Client: A small alanine on a helix lies at the heart of this site, with nanobody side chains gathered around it. The target is a bacterial DNA-binding transcriptional regulator of the XRE family.

Its sequence is: MTRLGEYLQARSINKSEVARKTGLSKPRVSELTINPTAKLRVEELYLIALAIGVKPGELLEYVCEGVKLVEQK

The starting nanobody is: EVQLVESGGGLVQPGRSLTLSCAASGFDFSDSLYGWYRQAPGKQRELVAAIGRDMPVYADSVKGRFTISRDNAKNSIYLQMNSLRPEDTALYYCARKGYGDDYDDTVWGQGTQVTVSS

Predicted starting complex, target first:
């Protein structure tokens, strides 16, 4: 389960409705919610946020929690 | 056998605090998303707060007032409710959220009543 998957799950968001509203395929939505190695595109994140009625920045911060810059020496 | 048992509900005055507890038994606790959902009379059940492995999800109406936490050693989830308001009056359910499109495989507790009234 990805962080995107947990976000949708917590809010009881129907994944088939996300697919319908965003134009993403149902298998793509499923992959993005289940597969931790799936590469989420920025446009996909934006479309999903619009489809579920949340601010794109809010969803971004949730999905990207813990992302940090590499320490340089 | 999977069970969720809520406790901690009651009648309180506005502005006071309550802590709800949910004890989980009969399954692997650590990998599931758990949450608190509430249903007021005549309304649909709505998210209050949920927590998986990391950052919680909160409903906008409770941000800054409620805090969800989990204790994996005790198989328990807690909801700290501060600055309670009459509109927080509801039956509060603990849930282990399902994965289906309609989340029909969600396991629900029996619910604990929270009533906020002067």
């Amino acid at each position: 389960m990805t962080r995107l998957g947990e976000y949708l799950q917590a809010r009881s968001i129907n994944k088939s409705e996300v697919a319908r509203k965003t134009g993403l395929s149902k298998p793509r939505v499923s992959e993005l919610t289940i597969n931790p190695t799936a590469k989420l595109r920025v446009e996909e994140l934006y479309l999903i946020a619009l489809a579920i009625g949340v601010k794109p920045g809010e969803l971004l911060e949730y999905v990207c929690e813990g992302v940090k810059l590499v320490e340089q020496k | 056998e999977v069970q969720l048992v809520e406790s901690g509900g009651g009648l309180v005055q506005p502005g006071r605090s309550l802590t709800l507890s949910c004890a989980a038994s009969g399954f692997d606790f650590s990998d599931s998303l758990y949450g608190w959902y509430r249903q007021a009379p005549g309304k649909q059940r709505e998210l209050v707060a949920a927590i998986g492995r990391d950052m919680p999800v909160y409903a906008d109406s409770v941000k800054g007032r409620f805090t969800i936490s989990r204790d994996n050693a005790k198989n328990s989830i807690y909801l700290q409710m501060n600055s309670l308001r009459p509109e927080d009056t509801a039956l509060y359910y603990c849930a282990r959220k399902g994965y289906g499109d309609d989340y029909d495989d969600t396991v629900w507790g029996q619910g604990t009543q929270v009533t906020v009234s002067s």

Consultant: That is target A10, which meets binder L33, Y37, L47, A50 and V57. Numbering runs sequentially along each chain, with no antibody scheme. The structures and binding effects here are all predictions, and experiments might show otherwise.

Client: The first round is D101G, in CDR3. Binder D101 forms a salt bridge with target K26 and hydrogen bonds with S16 and, through the backbone, N14. What happens?

Consultant: Computed binding goes down sharply, and the variant has no reliable placement. Glycine probably costs both the charge pairing and some loop rigidity. The start remains the working design.

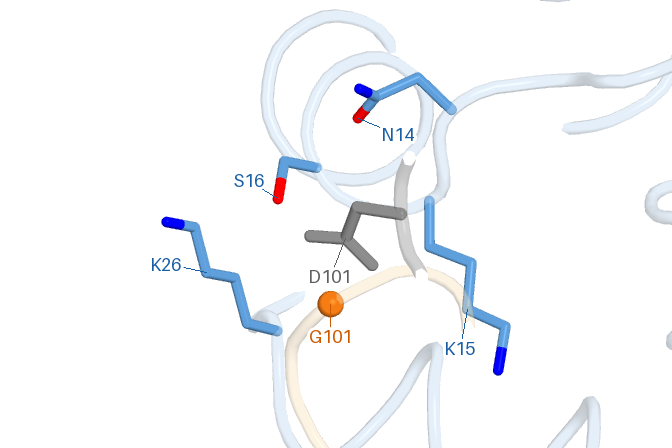
D101G is shown with the old side chain in gray, the new residue in orange, and target N14, K15, S16 and K26 in blue. In every panel, a dashed line is a polar contact in that particular model; only those that persist from model to model count as bonds in the text.

Client: What about R53S in CDR2, where the arginine only grazes target E6?

Consultant: It comes out far behind in the prediction, with no dependable pose. So slight a contact hardly explains that, though serine may be too small to support the loop.

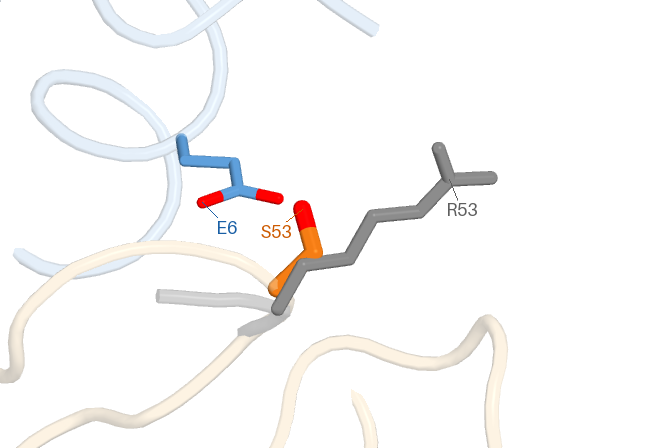
R53S is laid onto the earlier design's pose beside target E6.

Client: Binder M55 rests against target Y62 and E65, with a backbone hydrogen bond to Y62. How does M55F fare?

Consultant: The modelled interaction gets stronger, and F55 enters the working design. It lies against target R3 and E65, while the Y62 contacts drop away. A rigid ring may cover this patch better than flexible methionine.

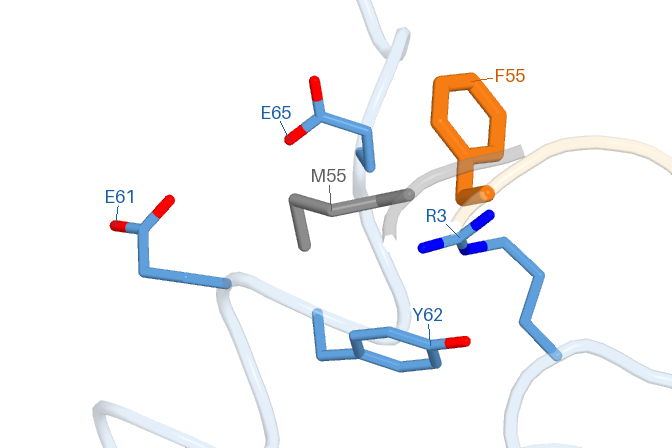
M55F appears with target R3, E61, Y62 and E65.

Client: And Y58R? Binder Y58 makes a backbone hydrogen bond to target R11.

Consultant: That edit is disfavored by the calculation and left out. The bond survives, but binder V57 loses its packing against R11. Another positive charge in that neighborhood may be unwelcome.

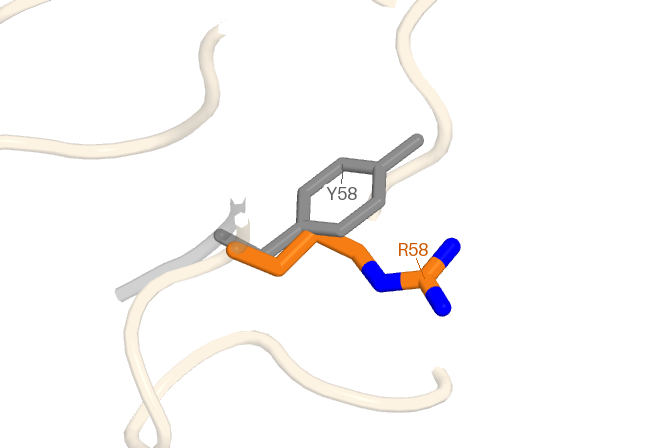
Y58R is shown with no target residue near enough to draw.

Client: Binder P56 just brushes target Y62. What does P56T do?

Consultant: It is computed to be strongly unfavorable, and no clear binding arrangement emerges. Proline restricts the backbone, so it may hold CDR2 in shape for its neighbors.

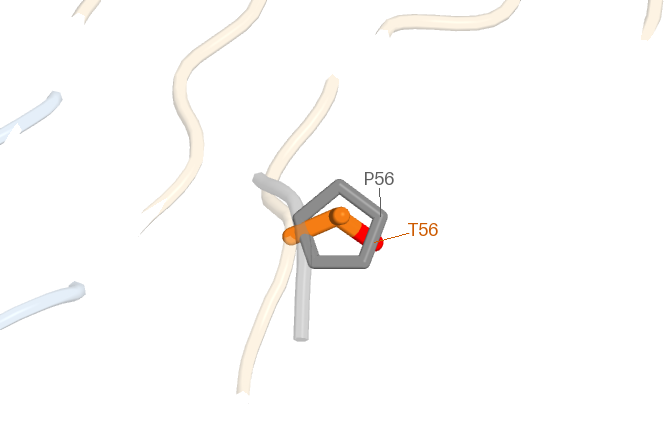
P56T is overlaid on the earlier design's pose, with no target residue in drawing range.

Client: This round is F55Y, adding a hydroxyl to the ring that meets target R3 and E65.

Consultant: Computed binding is about level, so F55 stays. The tyrosine sits against target Y62 and E65 and makes a backbone hydrogen bond to Y62. Either aromatic ring seems to serve.

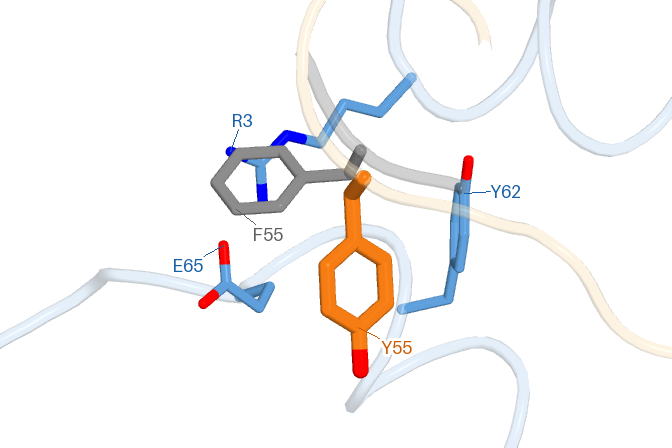
F55Y is drawn with target R3, Y62 and E65.

Client: In CDR3, G98 has a backbone hydrogen bond to target Q9. How about G98H?

Consultant: The modelled interaction gets much weaker, and the binder's position becomes uncertain. There may be no room for a side chain, or the loop may need glycine's unusual backbone angles.

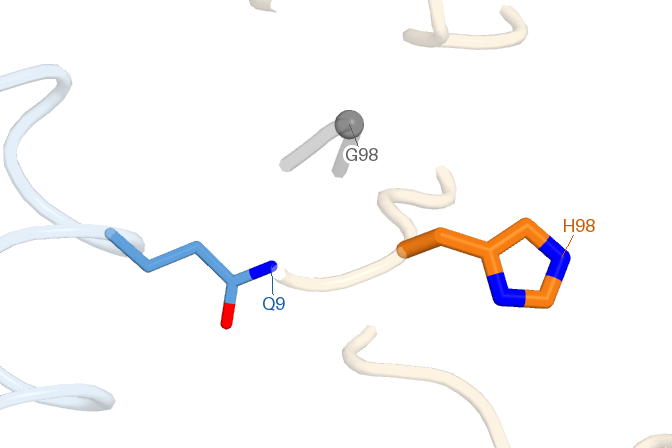
G98H is superimposed on the earlier design's pose near target Q9.

Client: Its neighbor Y99 leans on target M1 and Q9. What follows from Y99R?

Consultant: Computed binding goes up, and R99 joins F55 in the working design. The arginine only skims those residues, while binder D54 gains a backbone hydrogen bond to target E6. A small shift in seating, or attraction toward acidic E6, could be responsible; the direct contacts don't explain it.

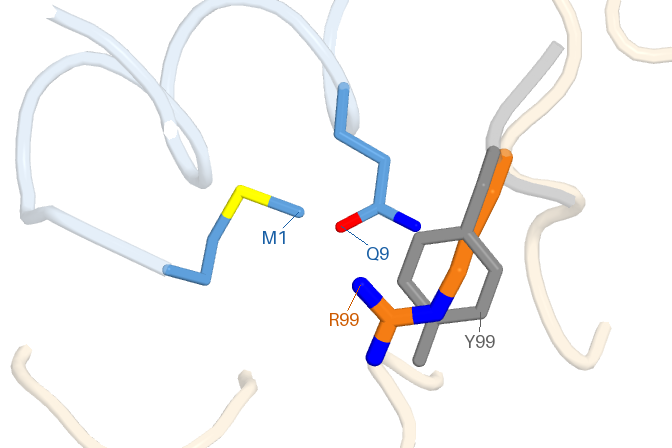
Y99R is seen beside target M1 and Q9.

Client: Binder G52 makes only glancing contact with target E6. What about G52Y?

Consultant: The calculation heavily disfavors it. The tyrosine does pack against target M1 and E6, but binder R53 loses a backbone hydrogen bond to E6, and binder D54 loses its packing and salt bridge with target R3. The bulk likely pushes CDR2 out of place.

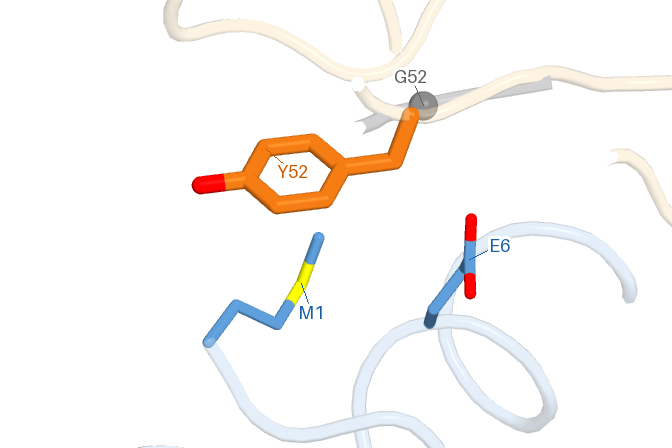
G52Y is pictured with target M1 and E6.

Client: A50M lengthens a binder side chain that sits against target A10. How does that compare?

Consultant: It falls far behind in the prediction, without a trustworthy pose. The facing alanines probably allow a close approach that methionine obstructs.

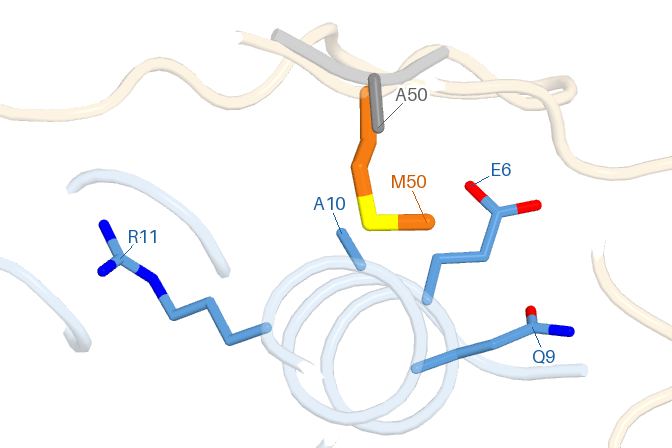
A50M is placed on the earlier design's pose, with target E6, Q9, A10 and R11.

Client: Binder D54 packs and pairs its charge with target R3, and has that backbone bond to E6. What does D54F bring?

Consultant: It comes out ahead in the prediction and is carried forward with F55 and R99. The ring spreads across target T2, R3 and E6 and the backbone bond holds, though binder F55 no longer packs against R3. Covering this surface apparently outweighs a salt bridge.

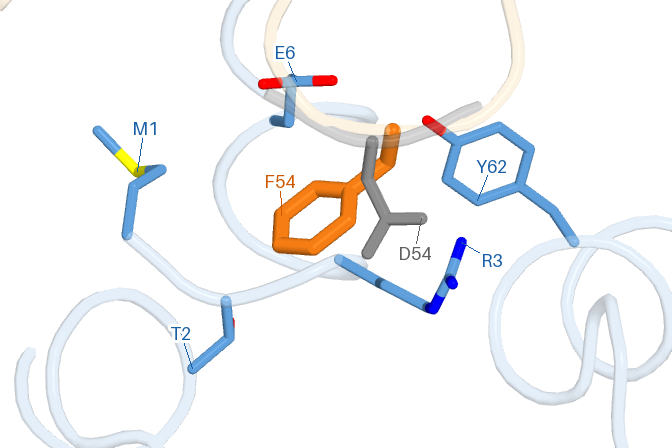
D54F is shown among target M1, T2, R3, E6 and Y62.

Client: Back at binder P56, with its faint touch on target Y62, what about P56V?

Consultant: Computed binding drops steeply, and the complex has no settled geometry. Nonpolar valine fares like polar threonine, which suggests that proline's backbone constraint is what counts.

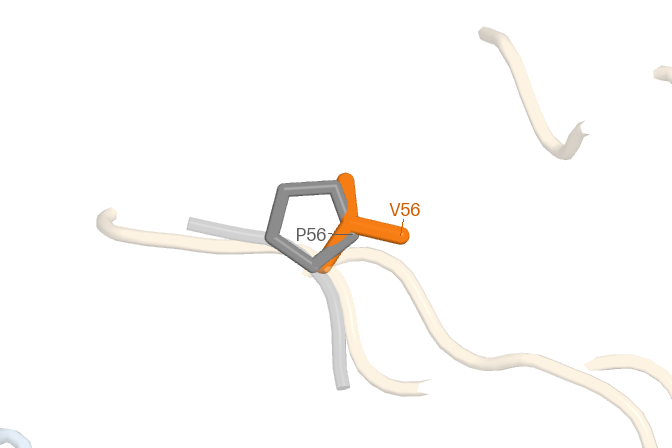
P56V appears without any target residue close enough to include.

Client: Binder Y103 lies along target Q9, S12 and I13 and hydrogen bonds to the I13 backbone. How does Y103D do?

Consultant: The edit is computed to be highly unfavorable. Aspartate scarcely reaches S12, and binder K97 stops packing there. Binder D101 picks up target K15 but loses its links to N14 and K26. The ring seems to brace much of CDR3.

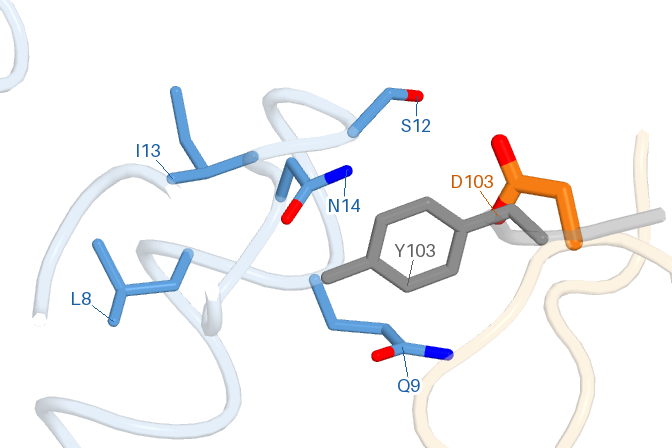
Y103D is drawn alongside target L8, Q9, S12, I13 and N14.

Client: And K97L? That binder lysine presses against target Q9 and S12 and hydrogen bonds to S12.

Consultant: The modelled interaction weakens greatly, leaving no convincing placement. Leucine is shorter and branched, and its side chain cannot hydrogen bond, so it probably suits this polar patch poorly.

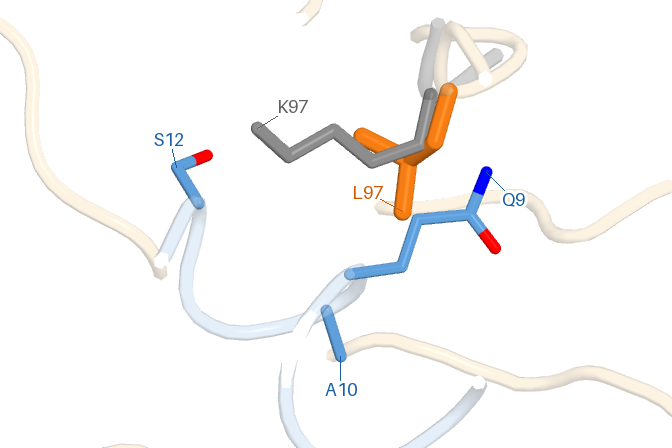
K97L is displayed with target Q9, A10 and S12.

Client: In the working design, R53 has a backbone hydrogen bond to target E6. What does R53H change?

Consultant: Very little in the prediction, so R53 stays. Histidine keeps the bond. Since it is usually neutral, serine's problem may have been size more than charge.

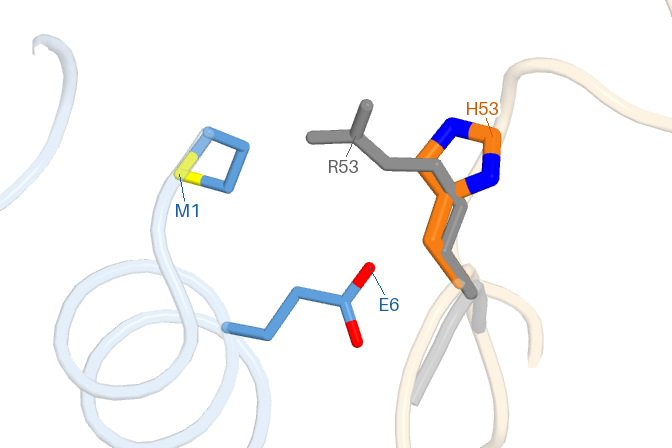
R53H is shown next to target M1 and E6.

Client: F54W enlarges the ring covering target T2, R3 and E6. What is the result?

Consultant: The calculation has no real preference, and F54 is retained. Tryptophan preserves the packing and the backbone bond to E6, and adds a hydrogen bond to the target M1 backbone. That bond may merely replace one with water.

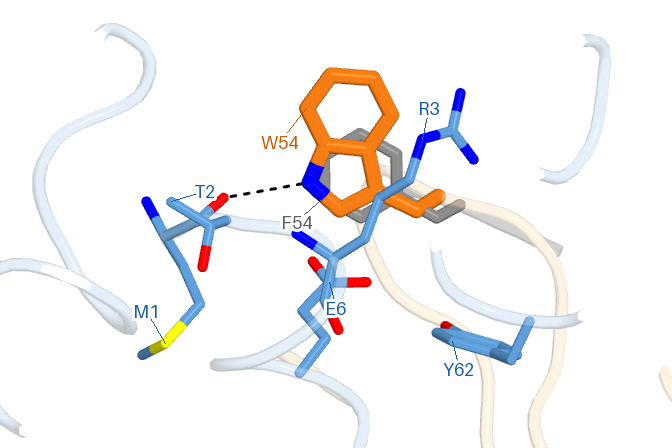
F54W appears amid target M1, T2, R3, E6 and Y62.

Client: Binder R99 now lightly touches target Q9. How about R99K?

Consultant: Computed binding holds about steady, and the working design keeps arginine. Lysine touches Q9 just as lightly, consistent with a role for charge over exact shape.

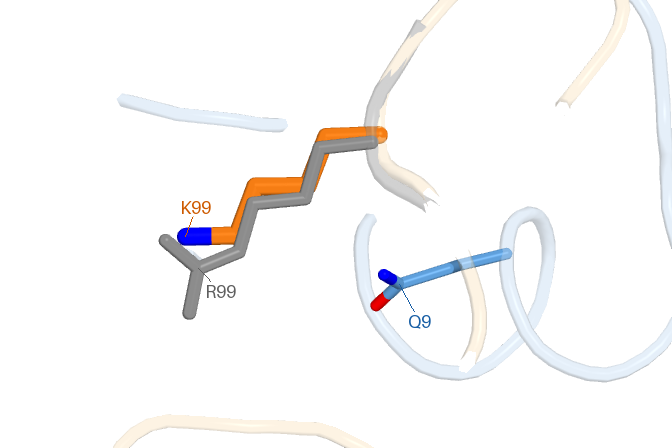
R99K is pictured near target Q9.

Client: And R53K, at the binder position whose backbone bond goes to target E6?

Consultant: It roughly ties in the prediction and is not adopted. The bond persists, so arginine's particular head group appears dispensable.

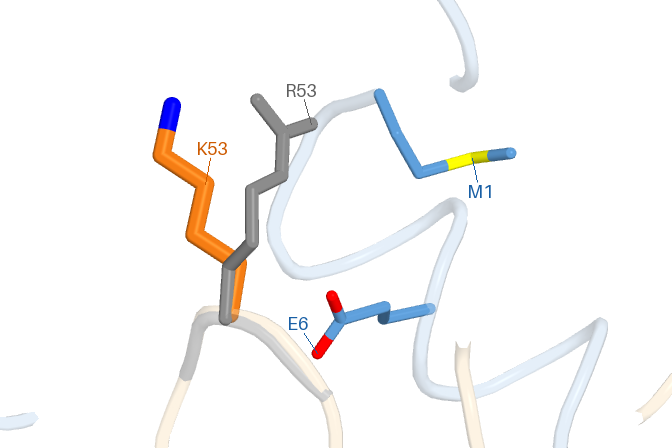
R53K is seen with target M1 and E6.

Client: Which design is best overall?

Consultant: The one carrying D54F, M55F and Y99R. It comes out far ahead of the start in the prediction, with moderate confidence in its modelled interface.

Its sequence is: EVQLVESGGGLVQPGRSLTLSCAASGFDFSDSLYGWYRQAPGKQRELVAAIGRFFPVYADSVKGRFTISRDNAKNSIYLQMNSLRPEDTALYYCARKGRGDDYDDTVWGQGTQVTVSS

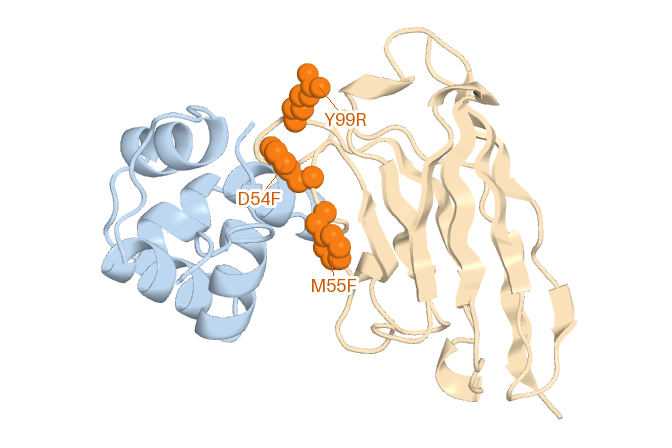
The whole final complex shows the target in pale blue and the binder in pale orange, with the D54F, M55F and Y99R side chains as orange spheres.

Client: So what does this target want from a binder?

Consultant: The predictions favor a close fit around target A10, with a small side chain at binder position 50 among L33, Y37, L47 and V57. In CDR2 they favor aromatic rings: phenylalanine or tryptophan at 54, over target T2, R3 and E6, and phenylalanine or tyrosine at 55, which meets target Y62 and E65 in the final design.

In CDR3 they favor polar partners: binder K97 for target S12, D101 for target N14 and K26, and Y103 lying along target Q9, S12 and I13. Binder position 99 does well with arginine or lysine, and 53 accepts either of those or histidine.

The calculations argue against bulk at binder A50, G52 and G98, serine at 53, arginine at 58, and replacing P56. Several of these positions hardly touch the target, yet they probably shape the loops that do.